Substitutions in a nanobody modelled against a Flavobacteriaceae HPt domain

Target, an HPt domain-containing protein: MDLSFLEKFTGGDPLKMKKYIALYLDTATVLFNSIGEGIAAEDWEKVCANVHSLKPQITYMGLTNLSELLLKIEEKSKVQDTYSINEIFEQALVVHRQSKQVLEGYLET

Starting binder, a 112-residue nanobody: EVQLVESGGGLVQAGGSLRLSCVASGIDIKFYLMAWYRQPPGNERDWVATIHGSITEYADSVKGRFTVSRDNAKNTLYLQMNSLEPEDTATYYCWDAFNQIWGQGTLVTVSS

Backbone model:
Amino acid sequence: MDLSFLEKFTGGDPLKMKKYIALYLDTATVLFNSIGEGIAAEDWEKVCANVHSLKPQITYMGLTNLSELLLKIEEKSKVQDTYSINEIFEQALVVHRQSKQVLEGYLET
Amino acid sequence: EVQLVESGGGLVQAGGSLRLSCVASGIDIKFYLMAWYRQPPGNERDWVATIHGSITEYADSVKGRFTVSRDNAKNTLYLQMNSLEPEDTATYYCWDAFNQIWGQGTLVTVSS
């Protein structure tokens, strides 16, 4: 996780940083749930659309590992490789939950 | 590909108002951090305003006079500029933080 983009953009203001982090946590939770629903339903258009919506969010937080996993999910969706997508999505959920815990800690400071 | 097209610039008297538009294509601006910058003649681009989700932020020099907003259905970013001053004369650009893409700009000239 690299908050340098957000720090540059907010001028390092902790209150501004917390607003953007809180917005990310709310938005990311909704979009991850929607991606999971799309995978379970094999609705690959929904999966790709929600991945596209999530990419800028995780980029602003500097979550490079999560961004790479989402790119793989998108690529596998185009070839409908359901098994690989499920495996990669489980990895993405682990990274998301770990990063969520860290970001929630930031909000409490 | 991502394109941003500004419009609404022109000549206006001091104390007047203008509304700038930035029409986006290739992205859904609802999920993107978008900003307005301006470049006064002979100077560098200065940050003016930001919108991301429900968050809006303004440079001190424009706070209370300018309002950034968007229409998600039209995929359009707006800058409402009130109480314009000659120092607001600049080319105004919209910016997409994710792709780091600029529009072509729209010229605002404020006469005294």
């Amino acid at each position: 996780m690299d908050l340098s983009f957000l720090e540059k953009f907010t001028g390092g203001d902790p209150l501004k940083m917390k607003k953007y982090i809180a917005l990310y946590l709310d938005t990311a939770t909704v979009l991850f749930n929607s991606i999971g629903e799309g995978i379970a339903a094999e609705d690959w258009e929904k999966v790709c659309a929600n991945v596209h919506s999530l990419k800028p969010q995780i980029t602003y937080m500097g979550l490079t590992n999560l961004s790479e996993l989402l790119l793989k999910i998108e690529e596998k969706s185009k070839v409908q490789d359901t098994y690989s997508i499920n495996e990669i999505f489980e990895q993405a959920l682990v990274v998301h939950r770990q990063s969520k815990q860290v970001l929630e800690g930031y909000l409490e400071t | 590909e991502v394109q941003l097209v500004e419009s609404g610039g022109g000549l206006v008297q001091a104390g007047g108002s203008l509304r700038l538009s930035c029409v986006a294509s290739g992205i859904d601006i609802k999920f993107y951090l978008m900003a307005w910058y301006r470049q006064p003649p002979g100077n560098e681009r200065d940050w003016v305003a930001t919108i991301h989700g429900s968050i809006t932020e303004y440079a001190d020099s424009v706070k209370g006079r300018f309002t950034v907003s968007r229409d998600n259905a039209k995929n359009t970013l707006y800058l409402q500029m009130n109480s314009l001053e000659p120092e607001d004369t600049a080319t105004y650009y919209c910016w997409d933080a994710f792709n780091q893409i600029w529009g072509q700009g729209t010229l605002v000239t404020v006469s005294s």

The site is helical. It combines hydrophobic target residues (F5, F9, Y20, L23, P56, Y60) with lysines (K16, K19, K55) and polar residues (H52, S53, Q57, T59). Each chain is numbered sequentially, without an antibody numbering scheme. All structures and binding effects described here are computed, and none is measured. Each trial modifies the best design so far, called the parent.

Trial 1 introduces L33V in CDR1 and A97Q in CDR3, and the binder is predicted to bind less readily. Valine keeps the leucine's contacts with target F9 and Y60, and glutamine reaches target F5, which alanine only grazes. However, binder E57 loses its salt bridge to target K19, which may outweigh the added packing.

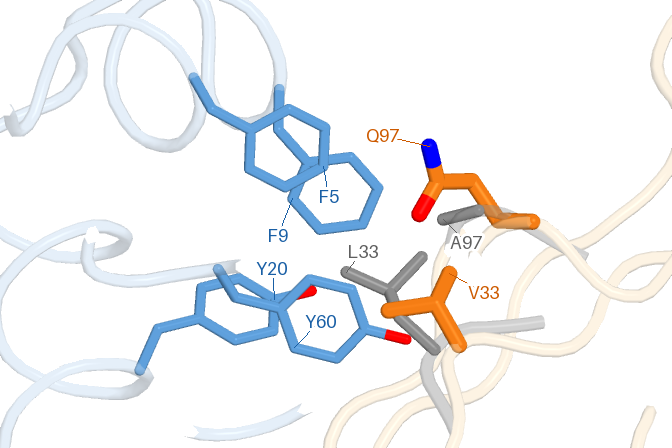
L33V and A97Q near target F5, F9, Y20 and Y60, with old side chains in gray, new ones in orange and target residues in blue. In every panel, a dashed line is a polar contact in that particular model; the description keeps to bonds found in a majority of the models.

In trial 2, the variant with Y32D and L33Q is predicted to underperform the parent by a wide margin. In the parent, Y32 rests on target P56, while L33 meets target F9 and Y60 and hydrogen-bonds to Y60 through the backbone. The variant cannot be placed reliably, possibly because polar replacements suit these hydrophobic partners poorly.

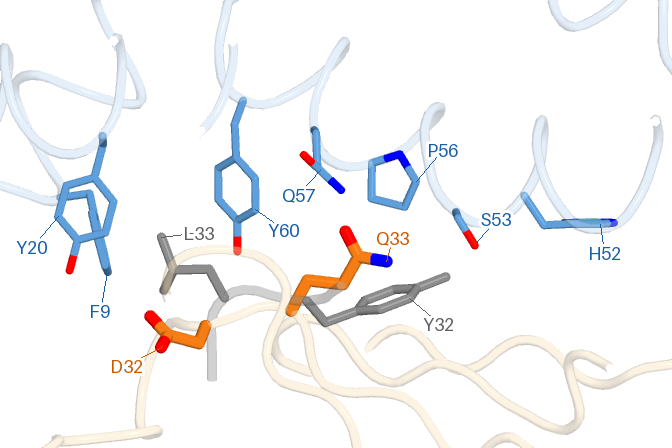
Y32D and L33Q near target F9, P56 and Y60.

In trial 3, H52L in CDR2 and F98Y in CDR3 give a stronger predicted binder, which becomes the parent. Leucine takes over the histidine's contacts with target Y20, L23 and Y60, a largely nonpolar pocket that plausibly suits it. Tyrosine keeps an aromatic ring against target P56, T59 and Y60, although the contact with K55 lapses. Neither substitution can be credited alone.

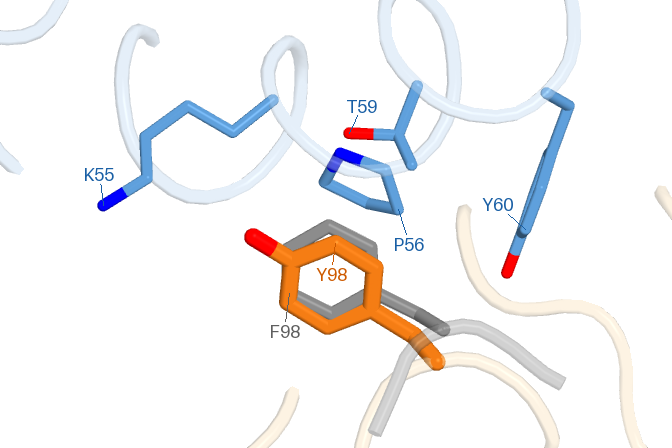
F98Y beside target K55, P56, T59 and Y60.

Trial 4 makes F31L and Y98I, and predicted binding falls sharply. The parent's F31 lies against target T27, L31 and S53, with a backbone hydrogen bond to target Q57, while Y98 covers the patch around P56. No dependable pose emerges. Both replacements are hydrophobic, so the difficulty may be one of shape.

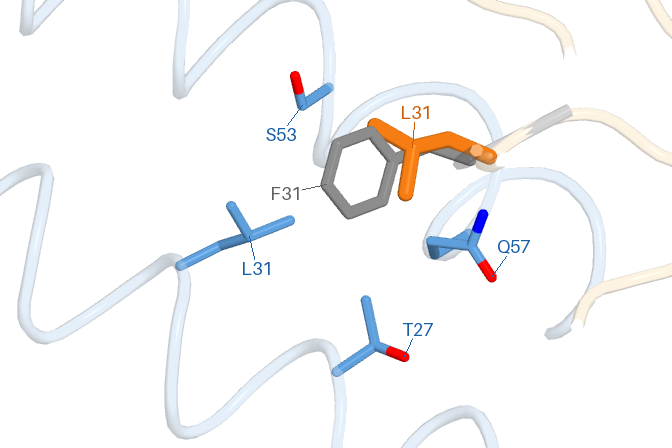
F31L beside target T27, L31, S53 and Q57.

With F31W and L33Q, trial 5 is expected to fall far short of the parent. Its placement is uncertain. Tryptophan may be too bulky beside target S53, and glutamine again puts an amide where L33 meets aromatic rings, in this parent target F5, F9 and Y60.

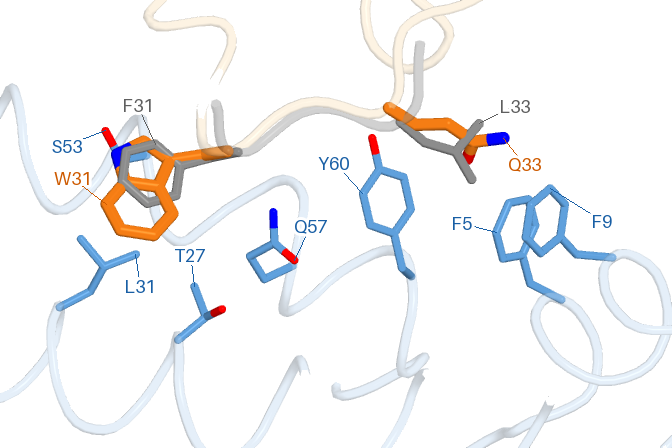
F31W and L33Q near target F5, F9, S53, Q57 and Y60.

In trial 6, F31D and Y98D leave a much weaker predicted binder, with no reliable pose. The rings that cover target S53 and P56 give way to short carboxylates, which offer little packing surface and are costly to remove from water.

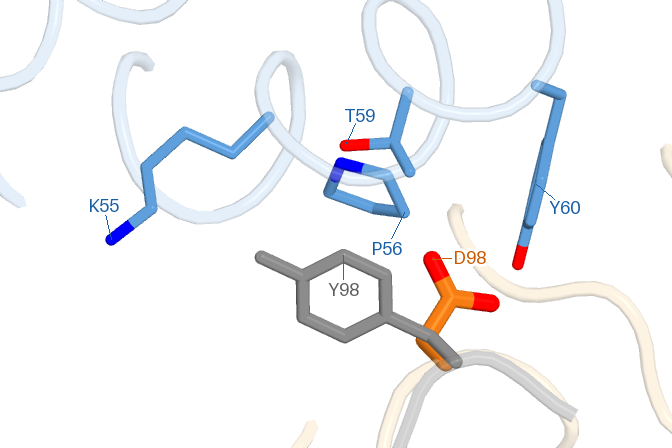
Y98D beside target K55, P56, T59 and Y60, with the variant laid onto the parent's pose.

Trial 7 introduces E57Q and Y98H, and the binder is predicted to bind far less readily. Histidine retains the tyrosine's contacts with target P56, T59 and Y60. Glutamine hydrogen-bonds to target Y20 but cannot reproduce the salt bridges that the parent's E57 makes with K16 and K19. Lost charge pairing is a plausible cause, though the smaller, more polar ring may contribute.

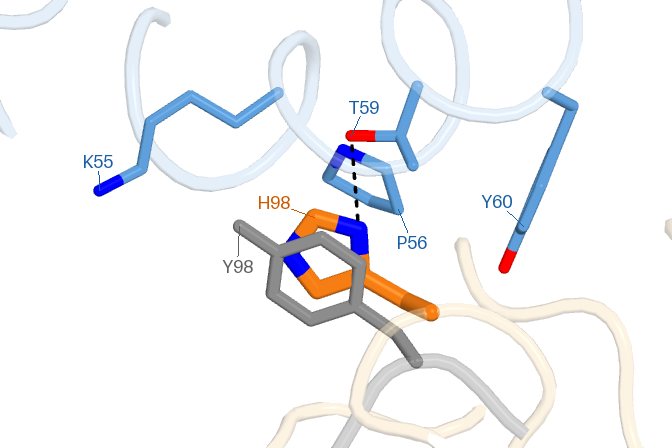
Y98H beside target K55, P56, T59 and Y60.

In trial 8, the variant with T50G and Y98P greatly underperforms the parent in the prediction. No trustworthy complex results. Glycine removes the CDR2 side chain that touches target F9, while proline removes the ring beside target P56 and may also distort CDR3.

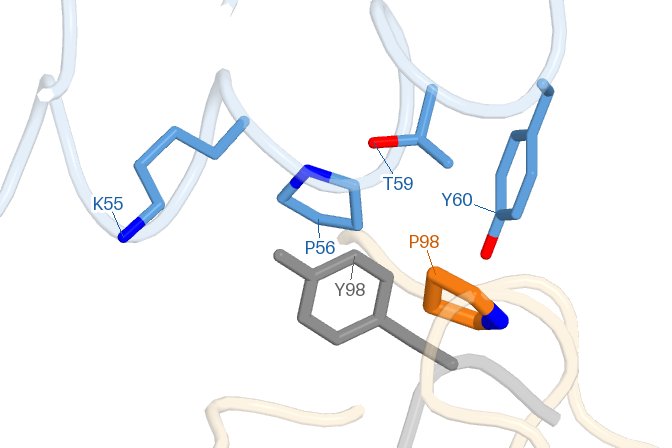
Y98P beside target K55, P56, T59 and Y60.

In trial 9, F31D and E57F make the binder much weaker by prediction. It settles in a different pose, in which D31 merely brushes target F9 and Y20, and F57 meets target T59 instead of the lysines. Losing both the packing at position 31 and the charge at position 57 may leave too little to hold the original orientation.

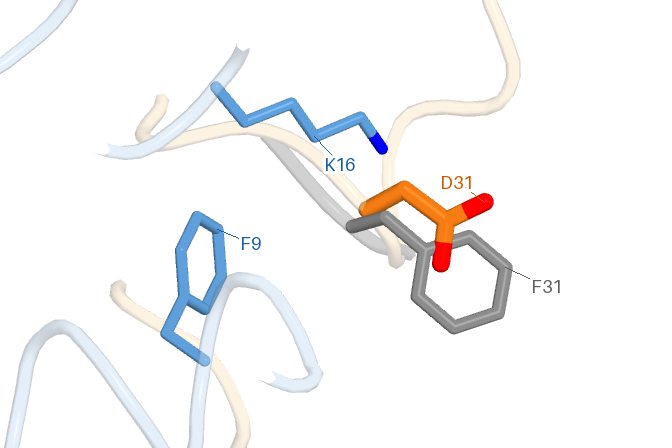
F31D with target F9 and K16, with the parent laid onto the variant's pose.

Trial 10 pairs F31D with Y32K, and expected binding drops steeply. The variant has no well-defined placement. Charged side chains replace the adjacent CDR1 rings that contact target S53 and P56, presumably a poor match for that uncharged surface.

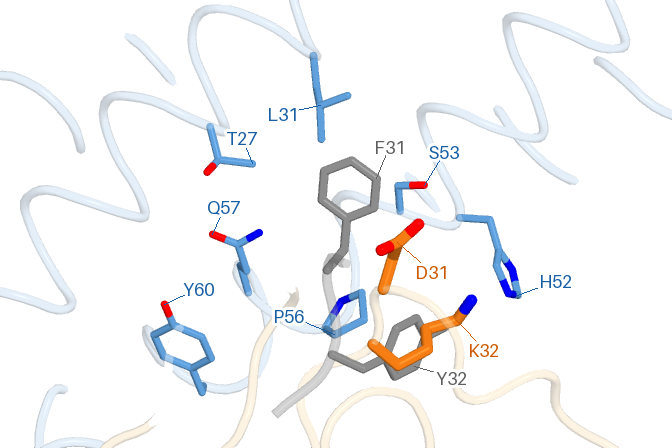
F31D and Y32K near target S53, P56 and Q57.

With I55F and Y98F, trial 11 is predicted to perform far below the parent, and its pose is unresolved. The first substitution enlarges a CDR2 residue lying against target K19, Y20 and L23. The second restores the starting design's phenylalanine beside target P56. The parent's contacts do not explain so large a loss.

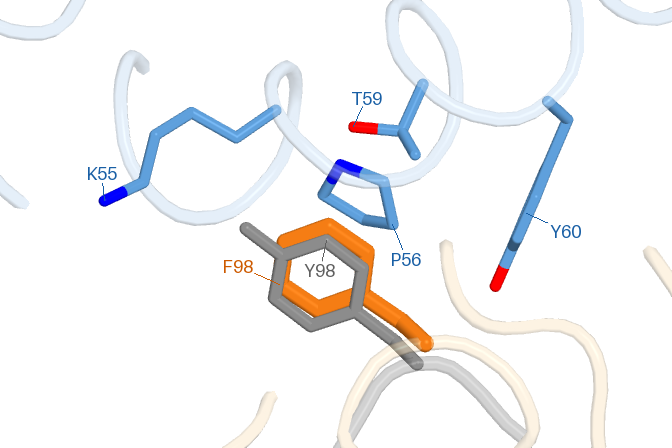
Y98F beside target K55, P56, T59 and Y60.

In trial 12, F31S and Y98Q yield a far weaker modelled binder that cannot be positioned with confidence. Serine is much smaller than the phenylalanine beside target S53, and glutamine lacks a flat face to present to target P56 and Y60. Both probably sacrifice nonpolar contact.

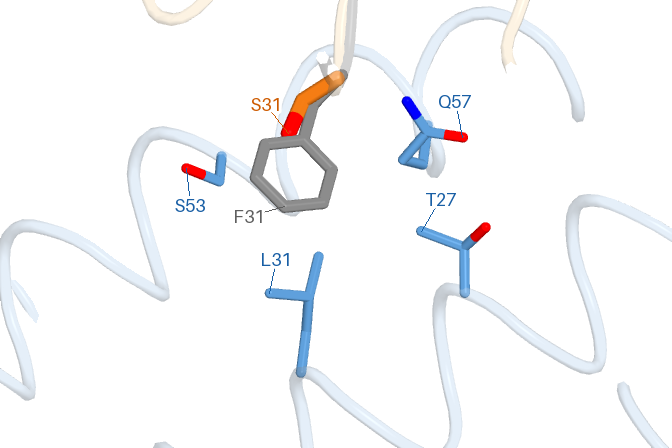
F31S beside target T27, L31, S53 and Q57, with the variant laid onto the parent's pose.

Trial 13 makes L52H and G53S, and the binder is expected to bind less readily. Histidine keeps the contacts with target Y20, L23 and Y60 and adds a hydrogen bond to target Q57. Serine meets target L23 more fully than glycine does. These additions bring no benefit, perhaps because polar groups are costly to bury here or because the loop needs glycine's flexibility.

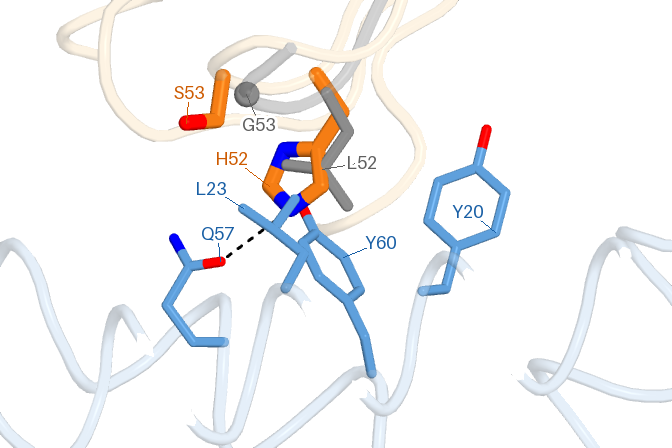
L52H and G53S near target Y20, L23, Q57 and Y60.

In trial 14, the variant with I55F and E57D is predicted to outperform the parent and replaces it. Phenylalanine keeps the isoleucine's contacts with target K19, Y20 and L23, while the shorter acid pairs with K19 but releases K16. Binder W47, T50 and W95 gain contacts with target K16, Y20 and F5, respectively. Meanwhile, binder L52 leaves target Y20 and Y60, and F31 loses its backbone hydrogen bond. Since I55F also appears in trial 11, its effect seems to depend on the surrounding residues.

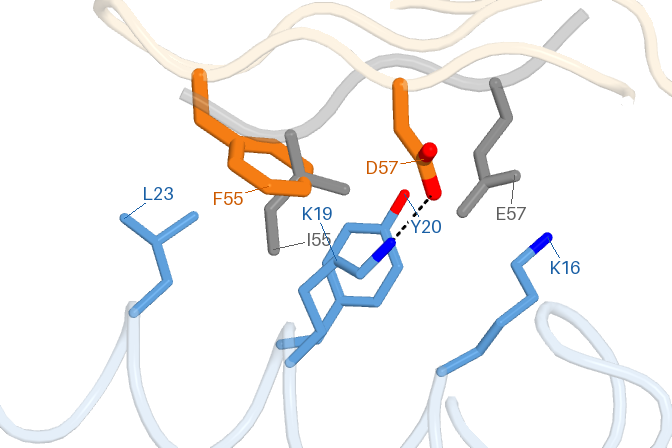
I55F and E57D near target K16, K19, Y20 and L23.

In trial 15, L52F and D57L leave a markedly weaker predicted binder, without a credible pose. Phenylalanine may crowd the space beside target L23, and leucine at position 57 cannot form the salt bridge to target K19.

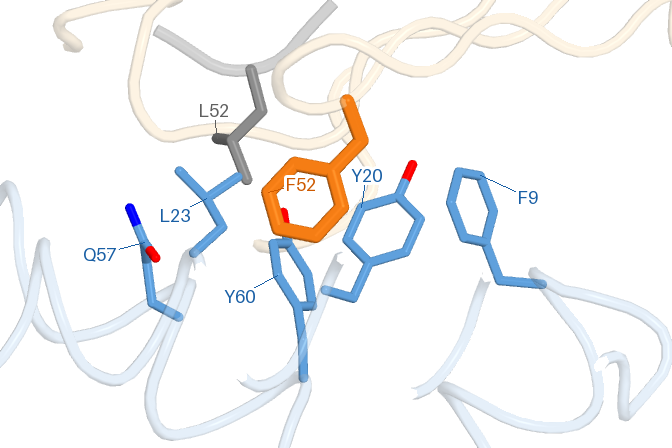
L52F near target F9, Y20, L23, Q57 and Y60.

Trial 16 introduces L52I and D57E, and predicted binding declines. Isoleucine keeps target L23 and adds Y60, while glutamate retains the K19 salt bridge and hydrogen-bonds to target Y20. Binder F31 regains its backbone bond to target Q57, but W47 loses target K16. These mostly favorable changes do not readily account for the decline.

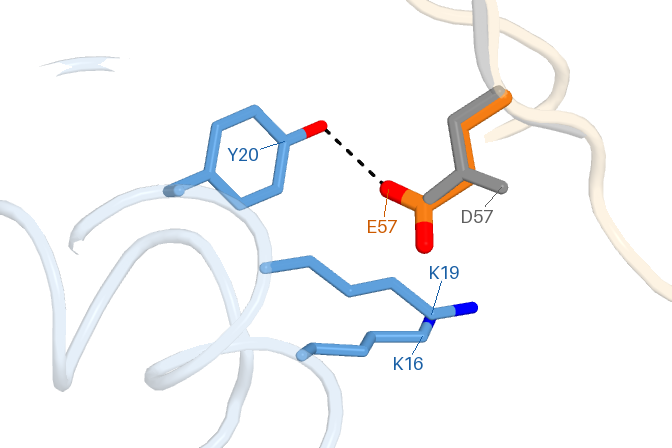
D57E beside target K16, K19 and Y20.

With F31I and T50S, trial 17 is predicted to surpass the parent and is carried forward. Whereas the parent's F31 touches only target S53, isoleucine reaches target H52, S53 and P56, and the backbone bond to Q57 returns. Serine keeps target F9 and exchanges packing against Y20 for a hydrogen bond to it. Binder L33 gains target F5, L52 regains Y20, and W47 shifts from K16 to F9. Binder F55 leaves target L23, and D57 pairs with K16 instead of K19. A closer fit at either substituted position could underlie the gain.

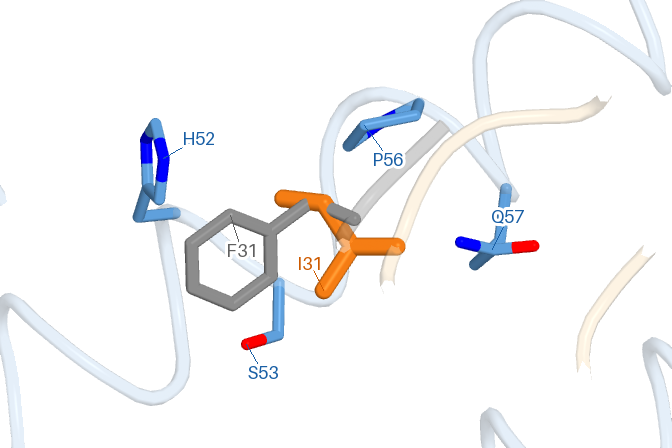
F31I beside target H52, S53, P56 and Q57.

This is the best design overall, combining F31I, T50S, H52L, I55F, E57D and F98Y. It has a confidently modelled interface and is predicted to bind far better than the starting binder.

Final binder: EVQLVESGGGLVQAGGSLRLSCVASGIDIKIYLMAWYRQPPGNERDWVASILGSFTDYADSVKGRFTVSRDNAKNTLYLQMNSLEPEDTATYYCWDAYNQIWGQGTLVTVSS

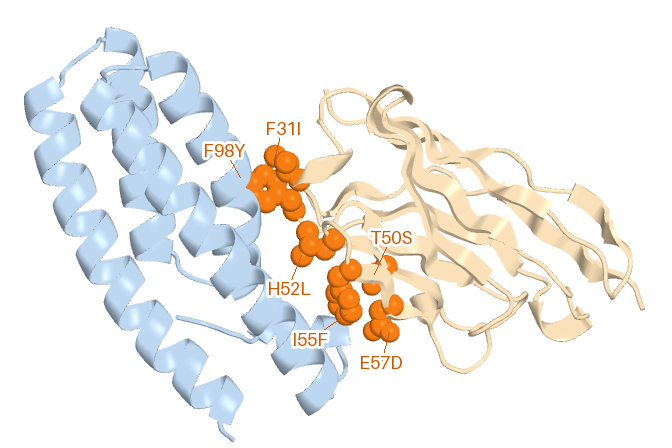
The final complex, with the target in pale blue, the binder in pale orange and side chains that differ from the start as orange spheres.

For this target, the predictions favor a mainly hydrophobic interface with an acid beside the lysines. Binder L33, W47, W95 and A97 cover the aromatic patch around target F5 and F9, with L33 also hydrogen-bonding to Y60 through the backbone. Position 50 suits a small hydroxyl-bearing residue beside target Y20. Leucine at 52 fits among target Y20, L23 and Y60, and a bulky hydrophobic residue at 55 lies along K19 and Y20. Around target P56, the favored combination is isoleucine at 31 with tyrosines at 32 and 98. Position 57 favors an acid, aspartate in the best design, within reach of target K16 or K19.

The predictions disfavor charged or polar replacements at binder positions 31 to 33, loss of the acid at 57, and replacement of Y98. Hydrophobicity alone is no guarantee, since variants with leucine or tryptophan at 31 also fare poorly, and added hydrogen bonds do not ensure a gain. Because every trial changes two residues, these preferences are inferred from combinations.